# Redesigning a minibinder against riboflavin kinase

The target is riboflavin kinase: MRSLPFFCRGQVVRGFGRGSKQLGIPTANFPEQVVDNLPADVSTGIYYGWASVGSGEVHKMVVSIGWNPYYKNVKKSMETHIIHTFKEDFYGEILNVAIVGYLRPEKNFDSLESLISAIQGDIEEAKKQLDLPEHLKLKDDNFFQVSKSKIMNGH

The starting minibinder: MKLTSSEYHRFIFKLLDEAFDKYEDPKEAFKEFVKRAKEAGDPELIKFVEKAKKKYKNPKTFDEVIEFVKEMLNQ

The two are predicted to dock like this:
């Protein structure tokens, strides 16, 4: 995809969703306005990349981009799973994300167990891809360095 | 209109997270979850809720709400 790597930031009101965390897939969700800015050629599917919370350390992540049919106007959503265990919830923090590469299309699953198993496979593949030198460089990209100094307002 | 299983799972996860985010009381969170599921107006989603109610009647803890939702996700 020509638009990758793609960099975005957004405030998350309640860090990881408590329900999704208890279901075994802790995710952070970007506001609709951030998702609306995704390039048109970034299709639905599973992606890998880098993420940090506020001025925190940069971690490996997987992100699911898909349609959310719950609302009147069907809109894309991004569900970010950071491959790191946070000791405490975070509130009102900025989520900084670099989407680096595409893993696979969305799949249909007959059970929660098969969904979780697929996500675990995605995590393993993301770790492998992000250790390649060309992808690993983005962990230290200036995007993540400037996130340690301020929150972007009004832009 | 027919949704894929990934779309139903995403929808259910979002709904659960929004309900848990809104209420610290698991009984109120469950009420909110059911309310929003019905407001979506999707007959299949309503069917999943009703089938789960036959097994996990009135959740009173967050763990019980999670077991209810797991039942819905395995439909």
């Amino acid at each position: 995809m020509r638009s990758l790597p793609f960099f975005c930031r957004g405030q998350v009101v309640r860090g990881f969703g408590r329900g999704s965390k208890q279901l075994g897939i802790p995710t952070a969700n970007f506001p609709e306005q951030v998702v609306d800015n995704l390039p048109a050629d970034v299709s639905t599917g599973i992606y890998y990349g880098w993420a940090s919370v506020g001025s925190g350390e940069v971690h490996k992540m997987v992100v699911s981009i898909g349609w959310n049919p719950y609302y009147k106007n069907v809109k894309k959503s991004m569900e970010t799973h950071i491959i790191h265990t946070f000791k405490e919830d975070f509130y009102g923090e900025i989520l900084n994300v670099a989407i680096v590469g595409y893993l696979r299309p969305e799949k249909n699953f007959d059970s929660l167990e098969s969904l979780i198993s697929a996500i675990q496979g995605d995590i393993e593949e993301a770790k492998k891809q992000l250790d390649l030198p060309e992808h690993l460089k983005l962990k230290d990209d200036n995007f993540f360095q400037v996130s340690k100094s301020k929150i972007m307002n009004g832009h | 209109m027919k949704l894929t299983s990934s779309e139903y799972h995403r929808f259910i996860f979002k709904l659960l997270d929004e309900a848990f985010d809104k209420y610290e009381d698991p009984k109120e969170a469950f009420k909110e979850f059911v309310k929003r599921a019905k407001e979506a107006g999707d007959p299949e989603l309503i069917k999943f809720v009703e089938k789960a109610k036959k097994k996990y009647k009135n959740p009173k803890t967050f763990d019980e709400v999670i077991e209810f939702v797991k039942e819905m996700l395995n439909q």

All structures and outcomes here are computed predictions, and none has been tested experimentally.

## Trial 1: S6G/H9Y

Predicted engagement of the target intensifies with S6G/H9Y. Both changes lie in the binder's first helix. Ser6 only grazes the target, whereas Gly6 makes a backbone hydrogen bond with its Lys107. His9 rests against target Leu115, and the larger Tyr9 also covers Ser111 and Leu112. Closer backbone approach and better burial of the leucines could each contribute. This variant becomes the incumbent.

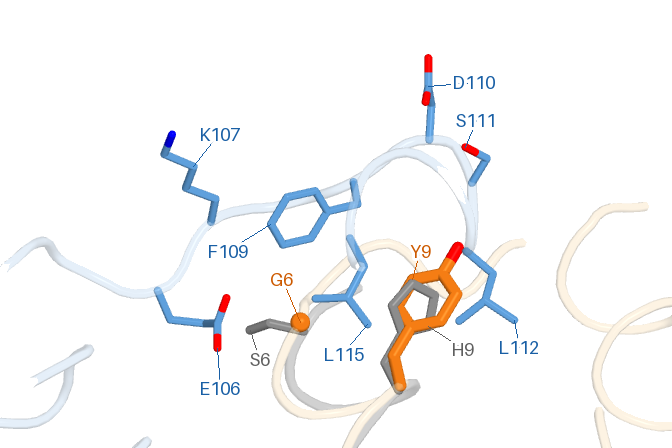
S6G/H9Y near target Lys107, Ser111, Leu112 and Leu115, with old side chains gray, new ones orange and target residues blue. Dashes in these pictures mark polar contacts in a single prediction; the text goes by what most predictions agree on, which may be fewer bonds.

## Trial 2: K2R/A40S

Versus the incumbent, K2R/A40S is probably the weaker binder. Position 2, in the N-terminal loop, remains peripheral. In helix 2, Ser40 keeps alanine's contact with target Tyr70 but loses the backbone hydrogen bond to Tyr71, a possible source of the cost.

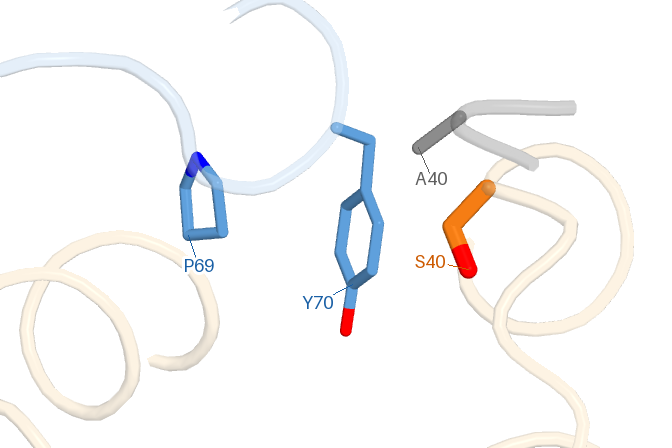
A40S beside target Pro69 and Tyr70.

## Trial 3: K2R/T4K/D21Q

When K2R/T4K/D21Q is modeled, the complex is stabilized. Arg2 is again marginal, and Lys4 preserves threonine's backbone hydrogen bond to target Phe109. In helix 1, Gln21 gives up aspartate's salt bridge with target Arg14 and merely skims the surface. The contacts do not explain the gain, but all three changes carry forward.

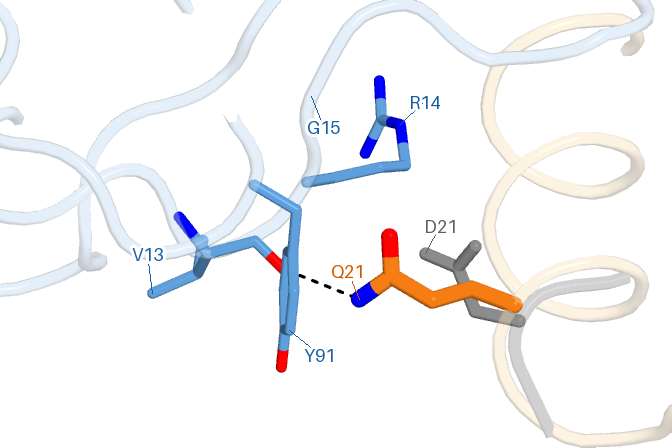
D21Q near target Val13, Arg14, Gly15 and Tyr91.

## Trial 4: G6F/P43I/K70Y

The predicted affinity of G6F/P43I/K70Y trails far behind the incumbent's. Phe6 reaches target Ser64, Glu79 and Leu115 but forfeits the backbone bond to Lys107, and binder Glu7 loses its bond to target Trp67. The ring may be displacing helix 1. In helix 3, Ile43 abandons proline's contact with target Tyr71, while in helix 4, Tyr70 meets the same target leucines as lysine, Leu23 and Leu112.

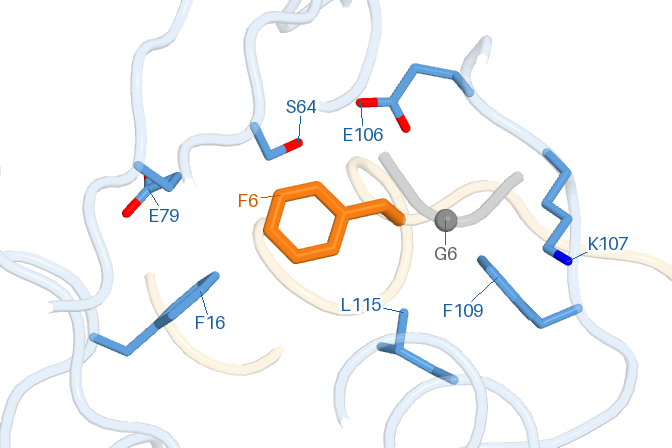
G6F among target Ser64, Glu79, Lys107 and Leu115.

## Trial 5: Q21E/I66V

Q21E/I66V yields a binder predicted to be about equivalent to the incumbent. Glu21 settles against target Arg14. In helix 4, the shorter Val66 retains target Gln22 but lets go of Arg18 and Gly19. Small gains and losses may cancel, and the incumbent stays.

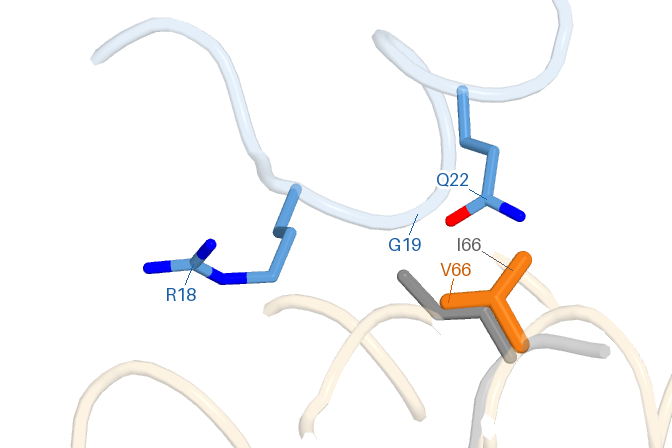
I66V facing target Arg18, Gly19 and Gln22.

## Trial 6: L3E/G6P/Q21V

Next comes L3E/G6P/Q21V, which badly hurts predicted binding. Glu3 loses leucine's contact with target Asp110, plausibly through charge repulsion. Pro6, which has no amide hydrogen to donate, touches target Glu106 and loses the backbone bond to Lys107. Val21 makes no lasting contact. Binder Tyr9 also slips off target Ser111 and Leu112, suggesting that the start of helix 1 is poorly seated.

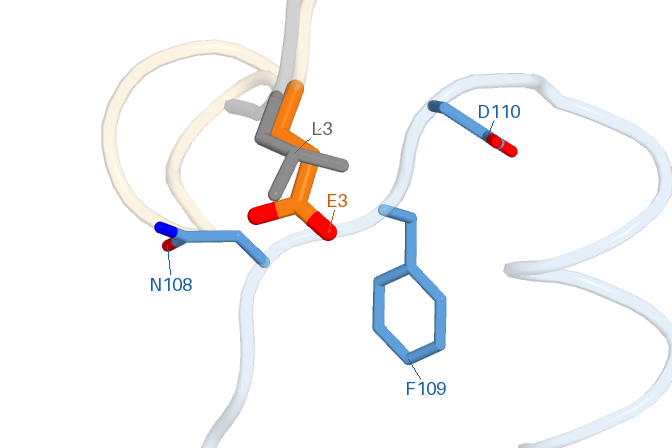
L3E alongside target Asn108, Phe109 and Asp110.

## Trial 7: E7N/K70L

Modeled engagement of the target wanes with E7N/K70L. The shorter Asn7 keeps the hydrogen bond to target Trp67's backbone but no longer lies against Gly66. Leu70 trades lysine's contacts with target Leu23 and Leu112 for Gln22. Binder Gly6 also loses its backbone bond, so either change could be loosening the fit.

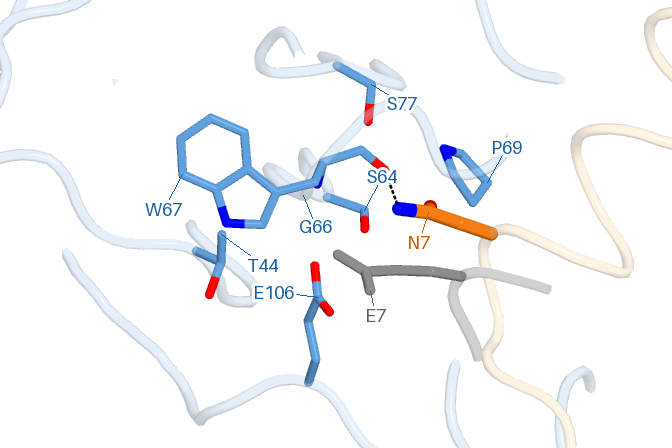
E7N near target Gly66 and Trp67.

## Trial 8: Y9I/D63E

Against the incumbent, Y9I/D63E is probably about as good a binder. Ile9 holds target Leu115 but loses tyrosine's contacts with Ser111 and Leu112, including a hydrogen bond to Ser111's backbone. In helix 4, Glu63 drops aspartate's salt bridge with target Arg18. These interactions seem dispensable, or are offset by new contacts such as binder Met1 against target Ser111. Neither change is kept.

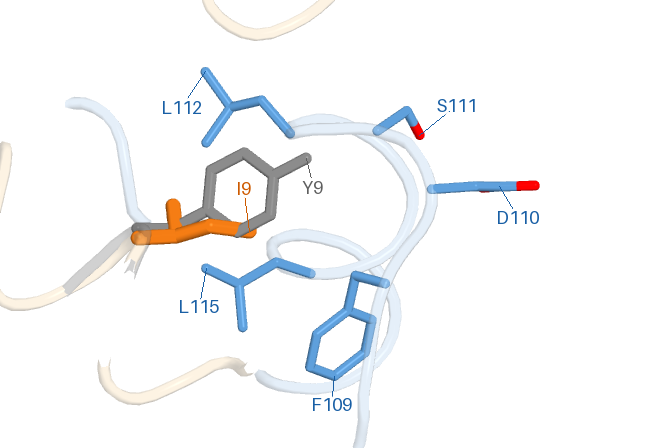
Y9I beside target Ser111, Leu112 and Leu115.

## Trial 9: G41K/N74R

Modeling G41K/N74R gives a more stable complex. Loop residue Gly41 brushes target Tyr71, while Lys41 finds no regular partner. At the end of helix 4, Asn74 has no persistent contact in the incumbent, but the long, positive Arg74 forms a salt bridge with target Glu113. Binder Lys14 also pairs with target Glu79. The arginine is the more direct explanation, though it is not tested alone. Both changes join the incumbent.

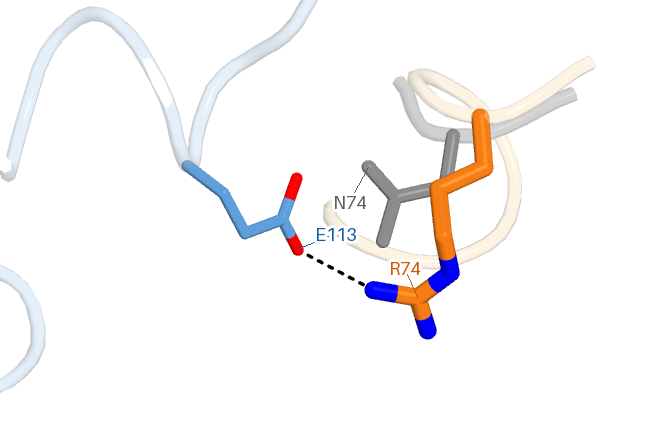
N74R with target Glu113.

## Trial 10: K27E/V49I

The expected affinity of K27E/V49I roughly equals the incumbent's. These positions, in helices 2 and 3, stay clear of the target before and after. The bridge from binder Lys14 to target Glu79 disappears with no net penalty, so it is probably not essential. The incumbent stands.

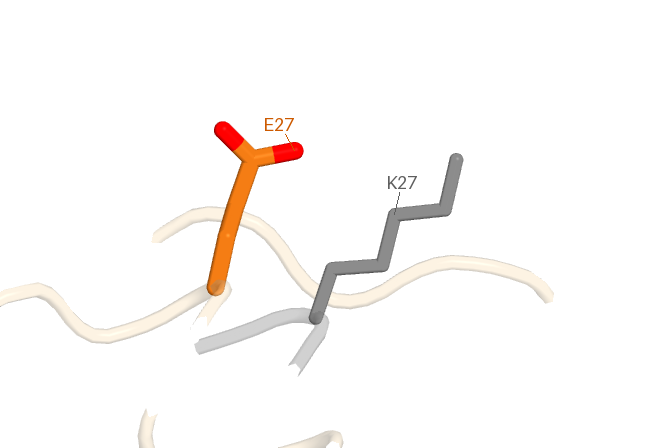
K27E, with no target residue close enough to draw.

## Trial 11: N58D/R74N

Applied to the incumbent, N58D/R74N yields a looser binder in the model. Loop position 58 is off the interface as either residue. Asn74 hydrogen-bonds to target Leu112's backbone but gives up the Glu113 salt bridge. This supports a role for the arginine, although an indirect effect of Asp58 remains possible.

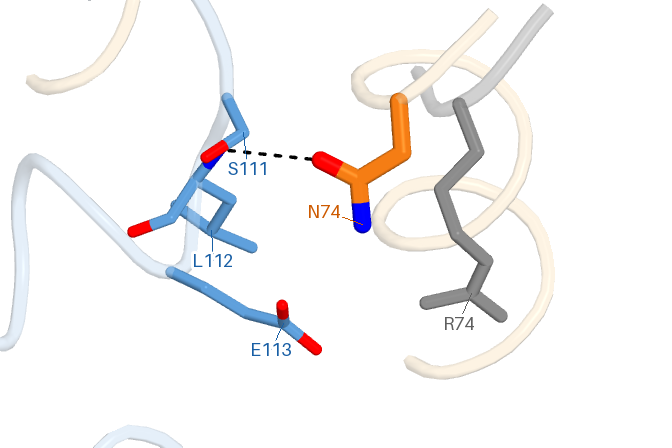
R74N near target Ser111, Leu112 and Glu113.

## Trial 12: Q21N/E67K

Consider Q21N/E67K, which leaves predicted binding essentially unchanged. Asn21 sits closer to target Arg14 than glutamine does, while binder Asp17 loses its salt bridge to that arginine. Position 67 in helix 4 has no stable contact with either charge. Both sites appear tolerant, and neither change is adopted.

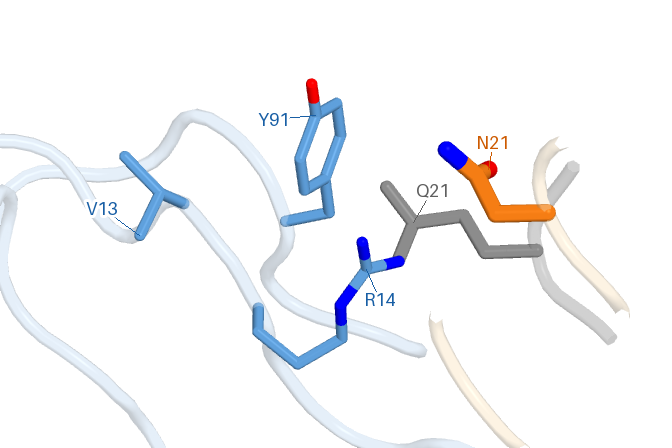
Q21N near target Val13, Arg14 and Tyr91.

## Trial 13: F11W/D63N

With F11W/D63N, computed engagement of the target falls. In helix 1, Trp11 covers target Pro69 and Tyr70 just as phenylalanine does, and position 63 shifts its glancing contact from target Arg18 to Gln22. Hydrogen bonds from binder Arg36 to target Tyr70 and from binder Asp17 to target Arg18 vanish. The bulkier ring may disturb the fit, though binder Asp42 gains a bond to that tyrosine.

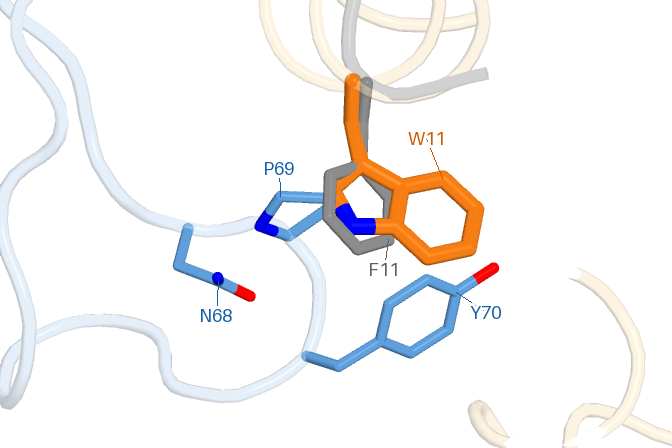
F11W against target Asn68, Pro69 and Tyr70.

## Trial 14: F20I/A37V/R74N

F20I/A37V/R74N is likely a weaker binder than the incumbent. In helix 1, Ile20 maintains phenylalanine's contact with target Arg18, and position 37 in helix 2 remains off the interface. Asn74 again exchanges the salt bridge to target Glu113 for a bond to Leu112's backbone. Both variants carrying this reversion decline, which strengthens the case for arginine without isolating it.

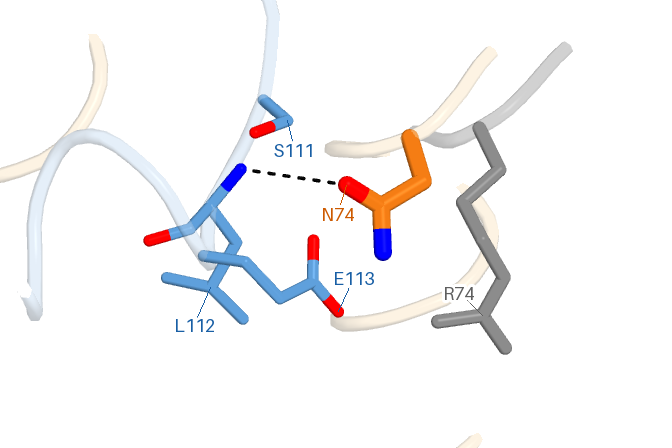
R74N beside target Leu112 and Glu113.

## Trial 15: L3A/E7I

The modeled complex is destabilized by L3A/E7I. Ala3 is too short to do more than skim target Asn108, Phe109 and Asp110, where leucine fits snugly. Ile7 touches target Glu106 but leaves Gly66, and its nonpolar side chain cannot hydrogen-bond to Trp67's backbone. Either loss could account for the decline.

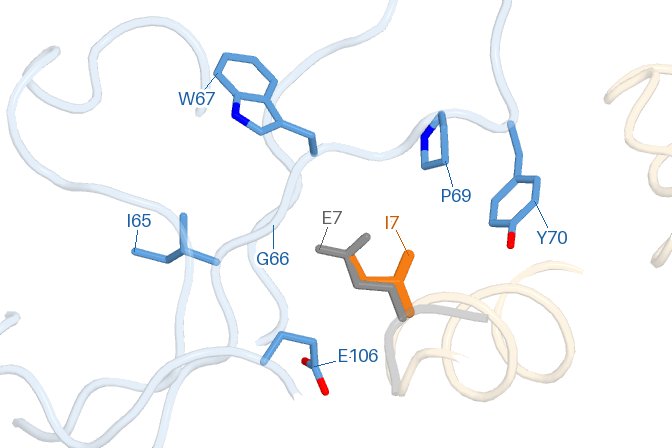
E7I near target Gly66, Trp67 and Glu106.

## Trial 16: K4F/Y9F/R10W

The affinity predicted for K4F/Y9F/R10W falls short of the incumbent's. Phe4 keeps the backbone bond to target Phe109, and Phe9 keeps tyrosine's contacts while adding Phe109. In helix 1, Trp10 extends to target Leu23, Thr27, Glu79 and Leu115 and removes arginine's like-charge encounter with Arg104, but sacrifices the salt bridge to Glu106. That charge pair may be worth more than the added surface.

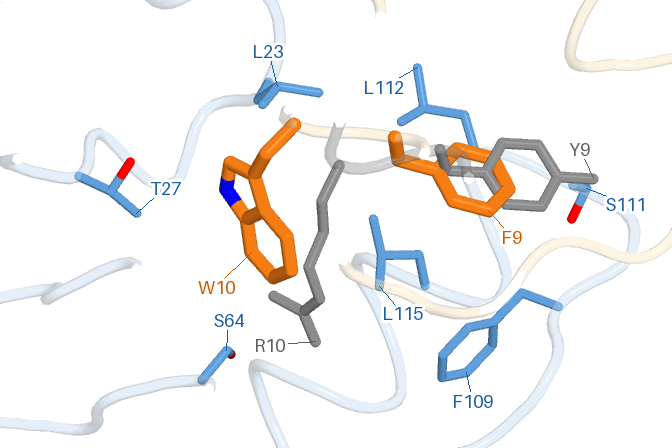
R10W and Y9F among target Leu23, Thr27, Ser64, Phe109, Leu112 and Leu115.

## The final design

The best design comes from trial 9 and carries K2R/T4K/S6G/H9Y/D21Q/G41K/N74R. It is predicted to bind far better than the start, with a confidently modeled interface.

Its sequence: MRLKSGEYYRFIFKLLDEAFQKYEDPKEAFKEFVKRAKEAKDPELIKFVEKAKKKYKNPKTFDEVIEFVKEMLRQ

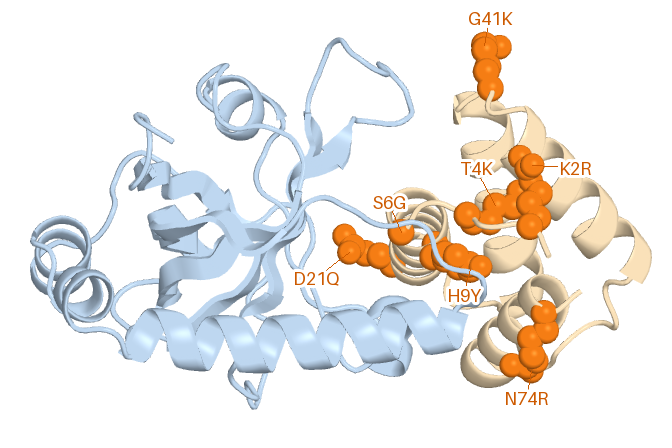
The final complex, with the target pale blue, the binder pale orange and side chains that differ from the start as orange spheres.

## What the target wants

The predictions favor a binder whose N-terminus lies close along target residues 107–110, with leucine at position 3, a backbone hydrogen bond from position 4, and glycine at 6. In helix 1, they favor Glu7 reaching target Trp67's backbone, a large hydrophobic or aromatic residue at 9 over target Leu115, Arg10 paired with target Glu106, and Phe11 against target Pro69 and Tyr70. Binder Phe13, which meets target Leu23 and Leu112, and Asp17, which hydrogen-bonds to target residues 18–20, also look central but are never varied. In helix 4, the models prefer Lys70 against target Leu112 and Arg74 bridging to Glu113.

Positions 21, 27, 49 and 67 appear to accept some variation. The models argue against phenylalanine or proline at 6, a short or acidic residue at 3, tryptophan at 10 or 11, and giving up Glu7 or Arg74. Since every change is tested alongside others, these preferences remain inferences.